Scientist: The binder covers a strand of a PAS domain-containing protein from unclassified Rhodospirillales, along with the helices beside it.

The target is: MPMLDYWNRIRGDAFAPRWEDFNIIDLPAHIRGGMVVLDYDRAKKDFRVRFWGVDLWDMFGADLTGKWISIVKDTGMMDRFRKHGVKMLETKQVQKVLHRGETSTGETETYPVLRLPISDDGVNVTKIITVRNAKQLGRRW

The starting 65-residue minibinder is: GKIYIEVPKSIKTFDSLLDWAVDYLMREGIAKDPEDIELFHDIITNIYYVEVNGKIYYLKGVNLN

The predicted pose of the binder on its target:
């Protein structure tokens, strides 16, 4: 079941589903493995990692669950999370972007990243789901 | 005014829409880097658009499966 179809089903008529209705365990393992969920904290104006997919541990060298993205030192990925996360707060819209990364063989490859909002209050984006195809990007690591 | 781009009828998925838009905007010289192209779907209005370096291009003729 594609992530976008699942997300659409659970939101119903709302612009985004609530976190309580979103069940990570119901997702296929290959989707969960490439998934990141960020909590937005309005007081801090910062994002905190709620879920860091297991396939990303191998690819990026760490499990970042519980970390604030502002304190994770200088990676292109954290800059992308911040940039696109802020854009998501502003637009509240489904977003897809091609990111560029290096494969295990040193080749540069582009890969799609899907971002989906979660709204616990039906008005504000309170969480952001990022999904990438871990088998497409990082299967060589 | 709004800027519109006509999408080929053969584009049937959100993934292929992004791939097509990136290829089109790069060929036209509108984008210099694929990472500068952001695809959005406003699910309330069912409007698709791309943003390139702050400029918005609305996608017409989108009919995804």
């Amino acid at each position: 079941m594609p992530m976008l179809d699942y997300w659409n089903r659970i939101r119903g008529d709302a612009f985004a589903p609530r976190w309580e209705d979103f069940n990570i365990i119901d997702l296929p393992a290959h989707i969960r493995g490439g998934m990141v969920v960020l909590d937005y904290d309005r007081a801090k104006k910062d994002f905190r990692v709620r879920f860091w997919g297991v396939d990303l541990w191998d690819m990026f060298g760490a499990d970042l669950t519980g970390k604030w993205i502002s304190i994770v030192k200088d990676t292109g990925m954290m800059d992308r999370f911040r940039k696109h996360g802020v854009k998501m707060l502003e637009t509240k819209q489904v977003q897809k972007v091609l990111h560029r990364g290096e494969t295990s063989t040193g080749e540069t490859e582009t890969y799609p990243v899907l971002r989906l909002p979660i709204s616990d209050d039906g008005v504000n984006v309170t969480k952001i789901i990022t999904v990438r195809n871990a088998k497409q990007l990082g299967r060589r690591w | 005014g709004k800027i519109y781009i006509e999408v080929p009828k053969s584009i049937k998925t959100f993934d292929s829409l992004l791939d097509w838009a990136v290829d089109y905007l790069m060929r036209e010289g509108i984008a210099k880097d694929p990472e500068d192209i952001e695809l959005f779907h406003d699910i309330i209005t069912n409007i698709y658009y791309v943003e390139v370096n702050g400029k918005i291009y609305y996608l017409k003729g989108v009919n995804l499966n």

Colleague: All the structures and effects here come from computer prediction, not measurement. Each step mutates the best design so far and is compared with it.

Scientist: First is L to E at position 39. This binder strand residue touches target K96 and pairs with its backbone. Is predicted binding gained or reduced?

Colleague: Reduced. No reliable placement emerges. Despite the nearby lysine, charge may suit this spot poorly.

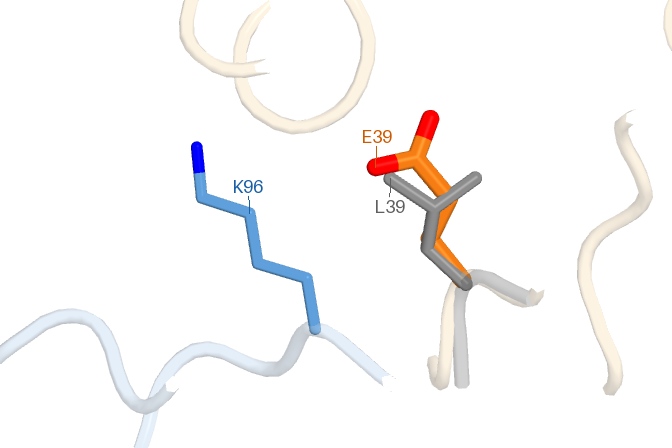
L to E at position 39 near K96, with the old side chain gray, the new orange and target residues blue. Only one of the repeated predictions is pictured each time, with dashes for its possible hydrogen bonds; the text follows the consensus of the predictions, so the two can differ.

Scientist: Binder loop residue D33 forms a salt bridge with target R100. Would D to W at position 33 be a predicted gain or loss?

Colleague: A loss, and the docking is uncertain. Removing the charge may be responsible.

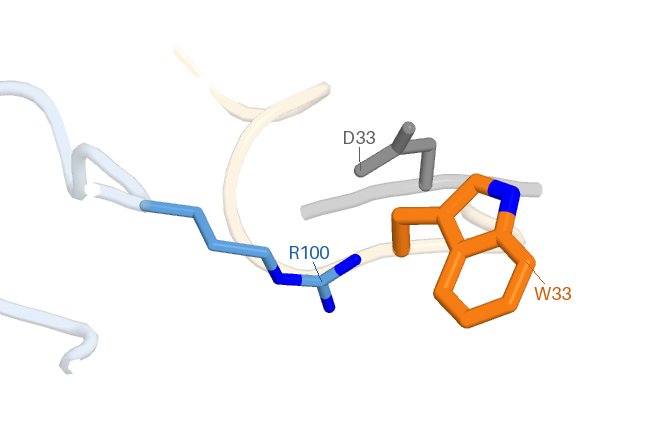
D to W at position 33, near target R100.

Scientist: The binder's strand residue H41 touches target V94 and pairs with its backbone. What's the predicted effect of H to W at position 41?

Colleague: Positive, so it stays. Tryptophan keeps those contacts and reaches target L4, probably covering more hydrophobic surface.

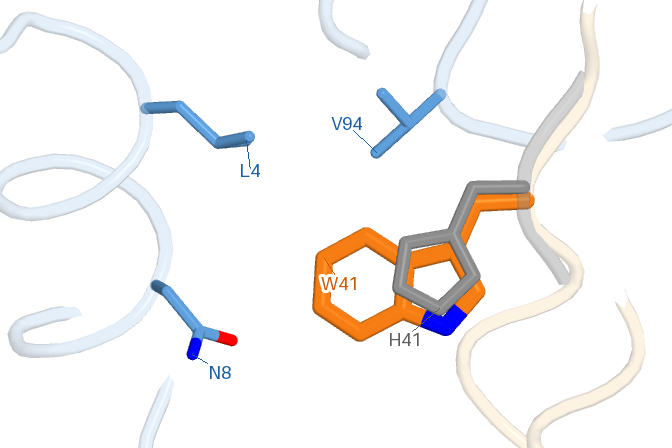
H to W at position 41, with target L4, N8 and V94.

Scientist: Next along, D42 lies against target Q93 and hydrogen-bonds to it. Is predicted binding lost with D to A at position 42?

Colleague: Yes, it declines. Alanine only grazes target Q93, V94 and Q95, and seems too small to support the strand's end.

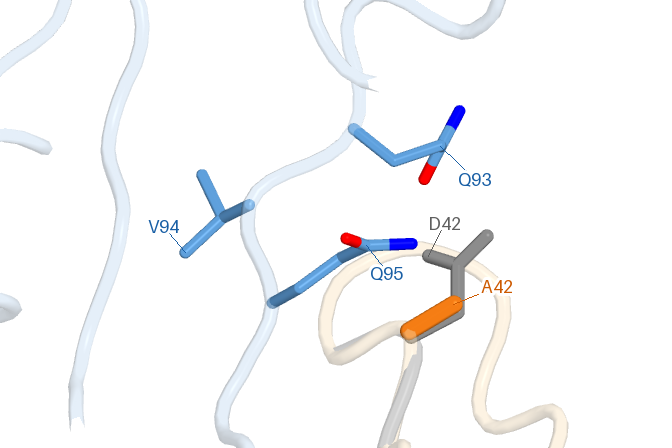
D to A at position 42, overlaid near target Q93, V94 and Q95.

Scientist: Back to the bridge with target R100. Is D to T at position 33 modelled as beneficial, detrimental or neutral?

Colleague: Strongly detrimental. Threonine makes no lasting contact, and binder E35 also loses its bridge to R100. This loop may depend on its acidity.

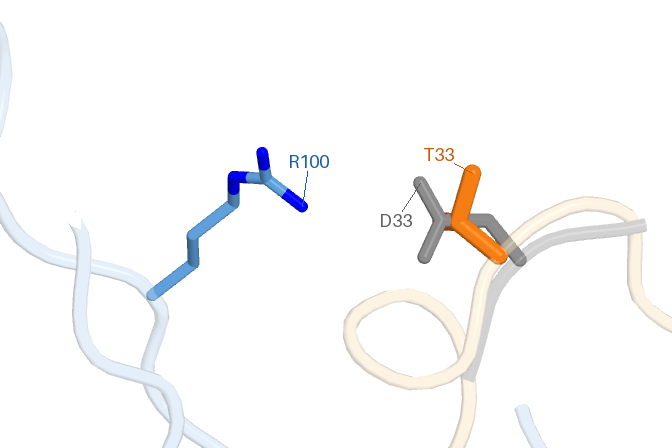
D to T at position 33, near target R100.

Scientist: Y49, on the binder's next strand, rests on target Q93 and hydrogen-bonds to it. Does Y to Q at position 49 raise or lower predicted binding?

Colleague: It lowers it. Glutamine hardly reaches Q93, suggesting the ring supplies useful reach and surface.

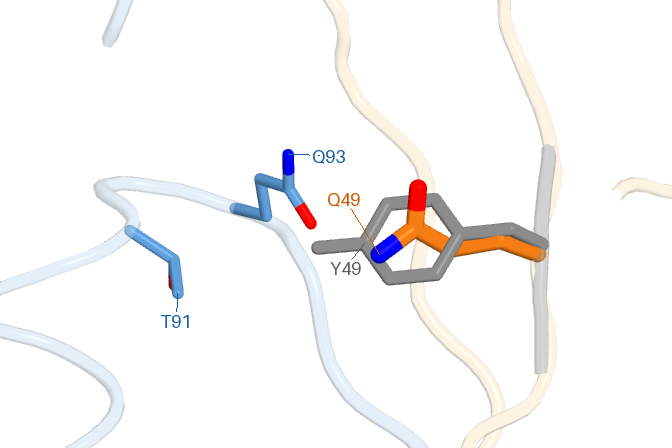
Y to Q at position 49, with target T91 and Q93.

Scientist: Would L to V at position 39, where the backbone pairs with target K96, be an expected gain or loss?

Colleague: A large loss, with no dependable binding arrangement. Valine usually suits strands, but its shortness or branching near the backbone may be awkward here.

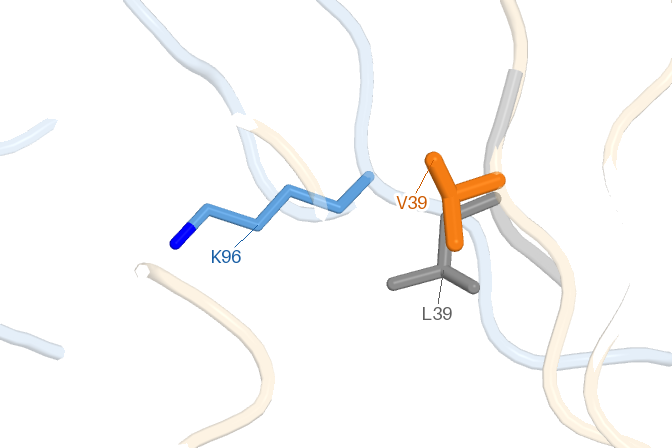
L to V at position 39, near target K96.

Scientist: What's the computed effect of D to N at position 42, the residue hydrogen-bonded to target Q93?

Colleague: About neutral, so aspartate stays. Asparagine touches Q93 without that bond, suggesting shape matters more than charge.

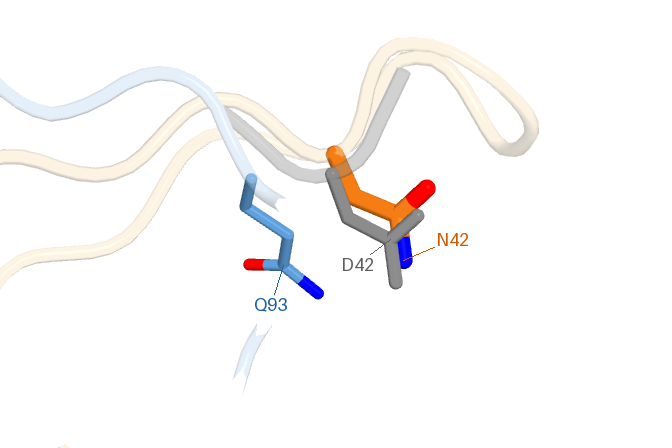
D to N at position 42, beside target Q93.

Scientist: L18, in the binder's helix, sits against target K96, V97 and L98. Is predicted binding lost with L to F at position 18?

Colleague: No, it rises greatly, and we keep the mutation. The ring adds target P112 and W141, probably filling a hydrophobic patch. Binder V22 also meets W141 and D23 bridges to target R139, though D33 loses R100.

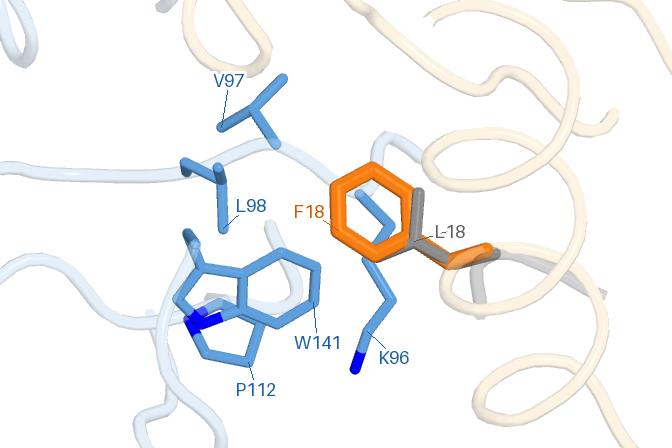
L to F at position 18, with target K96, V97, L98, P112 and W141.

Scientist: How would the prediction label L to I at position 39, again opposite target K96?

Colleague: Strongly detrimental. The K96 contacts survive, but binder F18 loses target P112 and W141. Isoleucine branches near the backbone like valine, which may disturb the neighbouring packing.

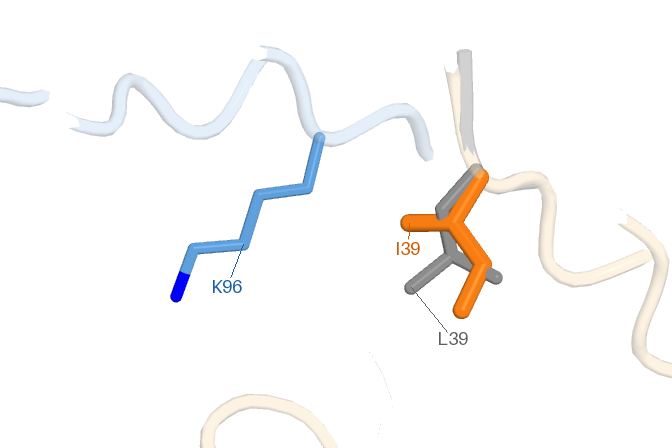
L to I at position 39, beside target K96.

Scientist: The binder's strand residue I37 only brushes target K96 and V97. Is modelled binding gained or reduced with I to K at position 37?

Colleague: Sharply reduced, with no trustworthy placement. Those slight contacts don't explain it. Isoleucine may support the binder's fold, or lysine may repel K96.

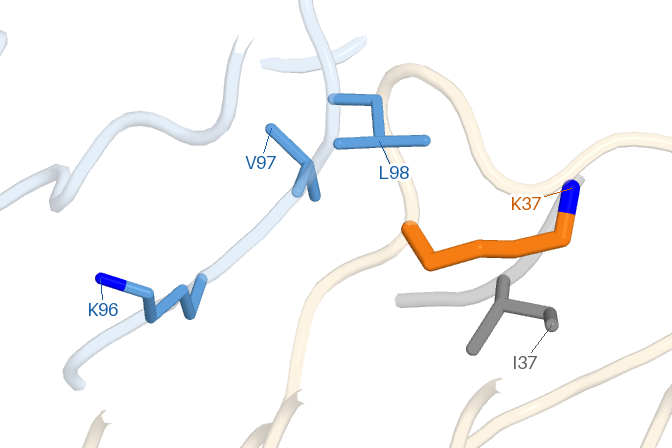
I to K at position 37, overlaid on the earlier pose near target K96, V97 and L98.

Scientist: Binder loop residue I43 touches target W7, R11 and F15. Would I to P at position 43 be a predicted gain or loss?

Colleague: A gain, and it carries forward. Proline keeps W7 and R11, while binder W41 reaches target N8 and D19 bridges to target R139. It may stiffen the loop in a helpful shape.

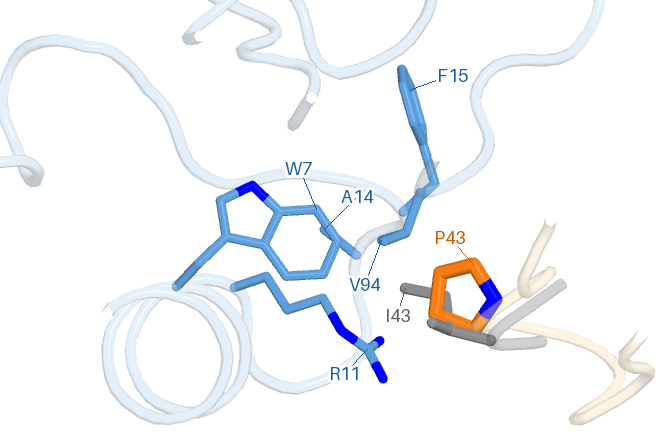
I to P at position 43, with target W7, R11, A14, F15 and V94.

Scientist: What's the expected effect of D to T at position 42, which still hydrogen-bonds to target Q93?

Colleague: Negative. Threonine touches Q93 without the bond, and binder F18 loses target P112 and W141. Asparagine also lacks the bond, so threonine's branched shape is the likelier cause.

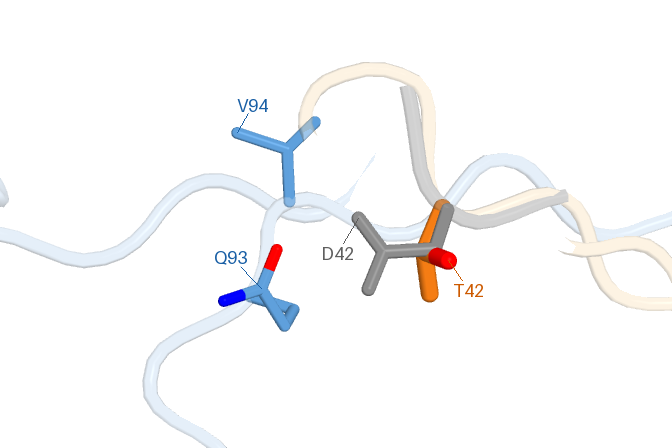
D to T at position 42, overlaid near target Q93 and V94.

Scientist: Binder loop residue E35 bridges to target R80 and R100 and touches L98. Is predicted binding lost with E to K at position 35?

Colleague: Yes, it declines. The binder sits differently, with lysine against target R100, G101 and E102. Reversing the charge removes both bridges and probably repels the arginines.

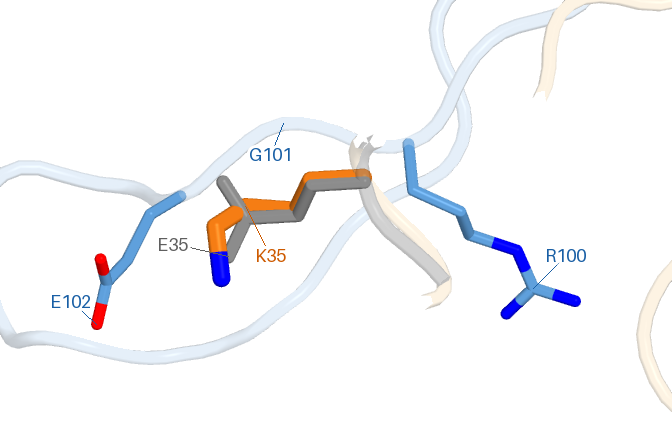
E to K at position 35, overlaid near target R100, G101 and E102.

Scientist: Binder F18 spans target K96, V97, L98, P112 and W141. Is F to V at position 18 predicted to be beneficial, detrimental or neutral?

Colleague: Detrimental. Valine keeps only K96, and binder F14 loses target V94 and L114. The helix seems to need bulk here.

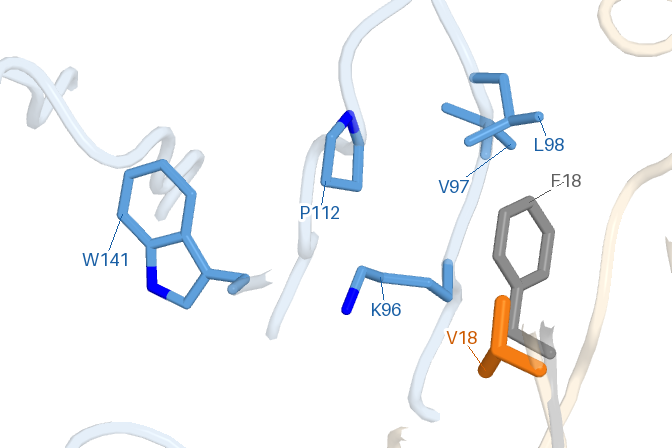
F to V at position 18, with target K96, V97, L98, P112 and W141.

Scientist: The binder's strand residue F40 lies on target K87 and Q95. Is computed binding gained or reduced with F to L at position 40?

Colleague: Neither, so phenylalanine stays. Leucine only skims the target, but binder E38 gains a salt bridge to K87, perhaps compensating.

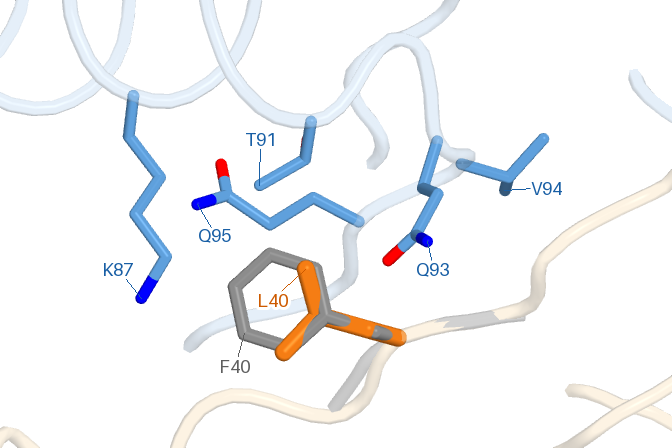
F to L at position 40, with target K87, T91, Q93, V94 and Q95.

Scientist: Would F to I at position 40, over the same K87 and Q95, be a predicted gain or loss?

Colleague: A large loss. The binder shifts, and isoleucine meets target Q95 and V97. Since leucine is tolerated, branching near the backbone is again the suspect.

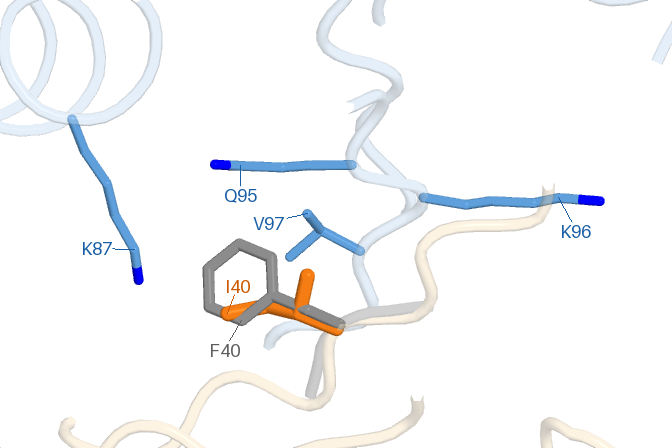
F to I at position 40, overlaid near target K87, Q95, K96 and V97.

Scientist: And the modelled effect of L to Y at position 39, which touches and pairs with target K96?

Colleague: Roughly neutral, so leucine stays. Tyrosine keeps both contacts. Binder F18 loses target P112 and W141 while D33 regains R100, possibly an even trade.

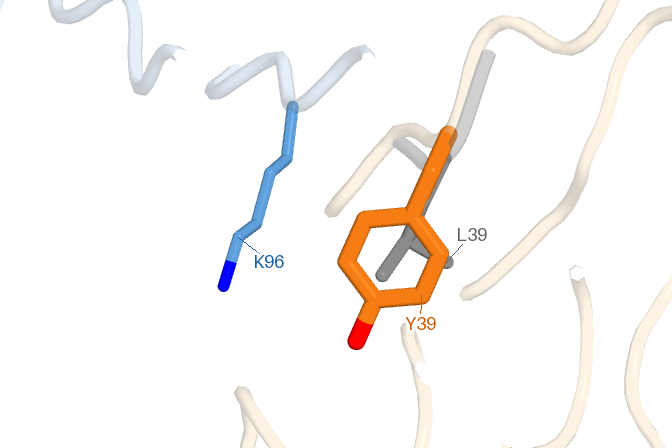
L to Y at position 39, beside target K96.

Scientist: Which design comes out best overall?

Colleague: The one combining H to W at position 41, L to F at position 18 and I to P at position 43. Its predicted binding is far better than the start's, and its interface is modelled confidently.

Its sequence is: GKIYIEVPKSIKTFDSLFDWAVDYLMREGIAKDPEDIELFWDPITNIYYVEVNGKIYYLKGVNLN

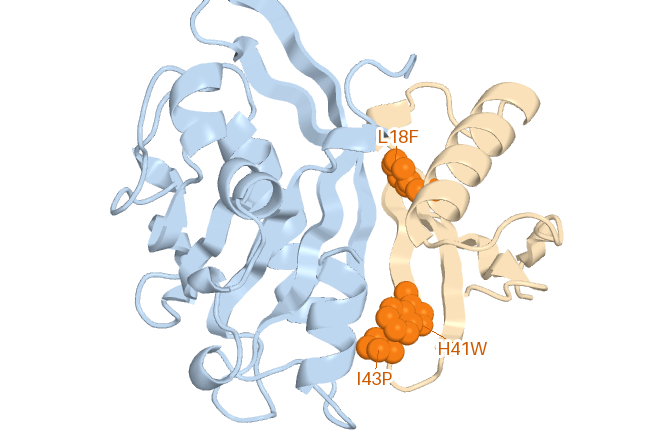
The final complex, with the target pale blue, the binder pale orange and the mutated side chains as orange spheres.

Scientist: So what does this target want from a binder?

Colleague: The predictions favor a strand whose backbone pairs with target K96 and V94 through binder positions 39 and 41, flanked by large hydrophobic side chains. W41 covers target L4 and V94, while F18 reaches target P112 and W141. Proline suits position 43, beside target W7 and R11.

Around that core, they favor acidic residues at binder positions 33 and 35, near the target's arginines, aspartate or asparagine at 42, and tyrosine at 49, the last two positions facing target Q93. Position 39 accepts leucine or tyrosine, and 40 phenylalanine or leucine. They disfavor side chains branched near the backbone at 39, 40 and 42, small ones at 18 and 42, glutamate at 39, and lysine at 35 or 37.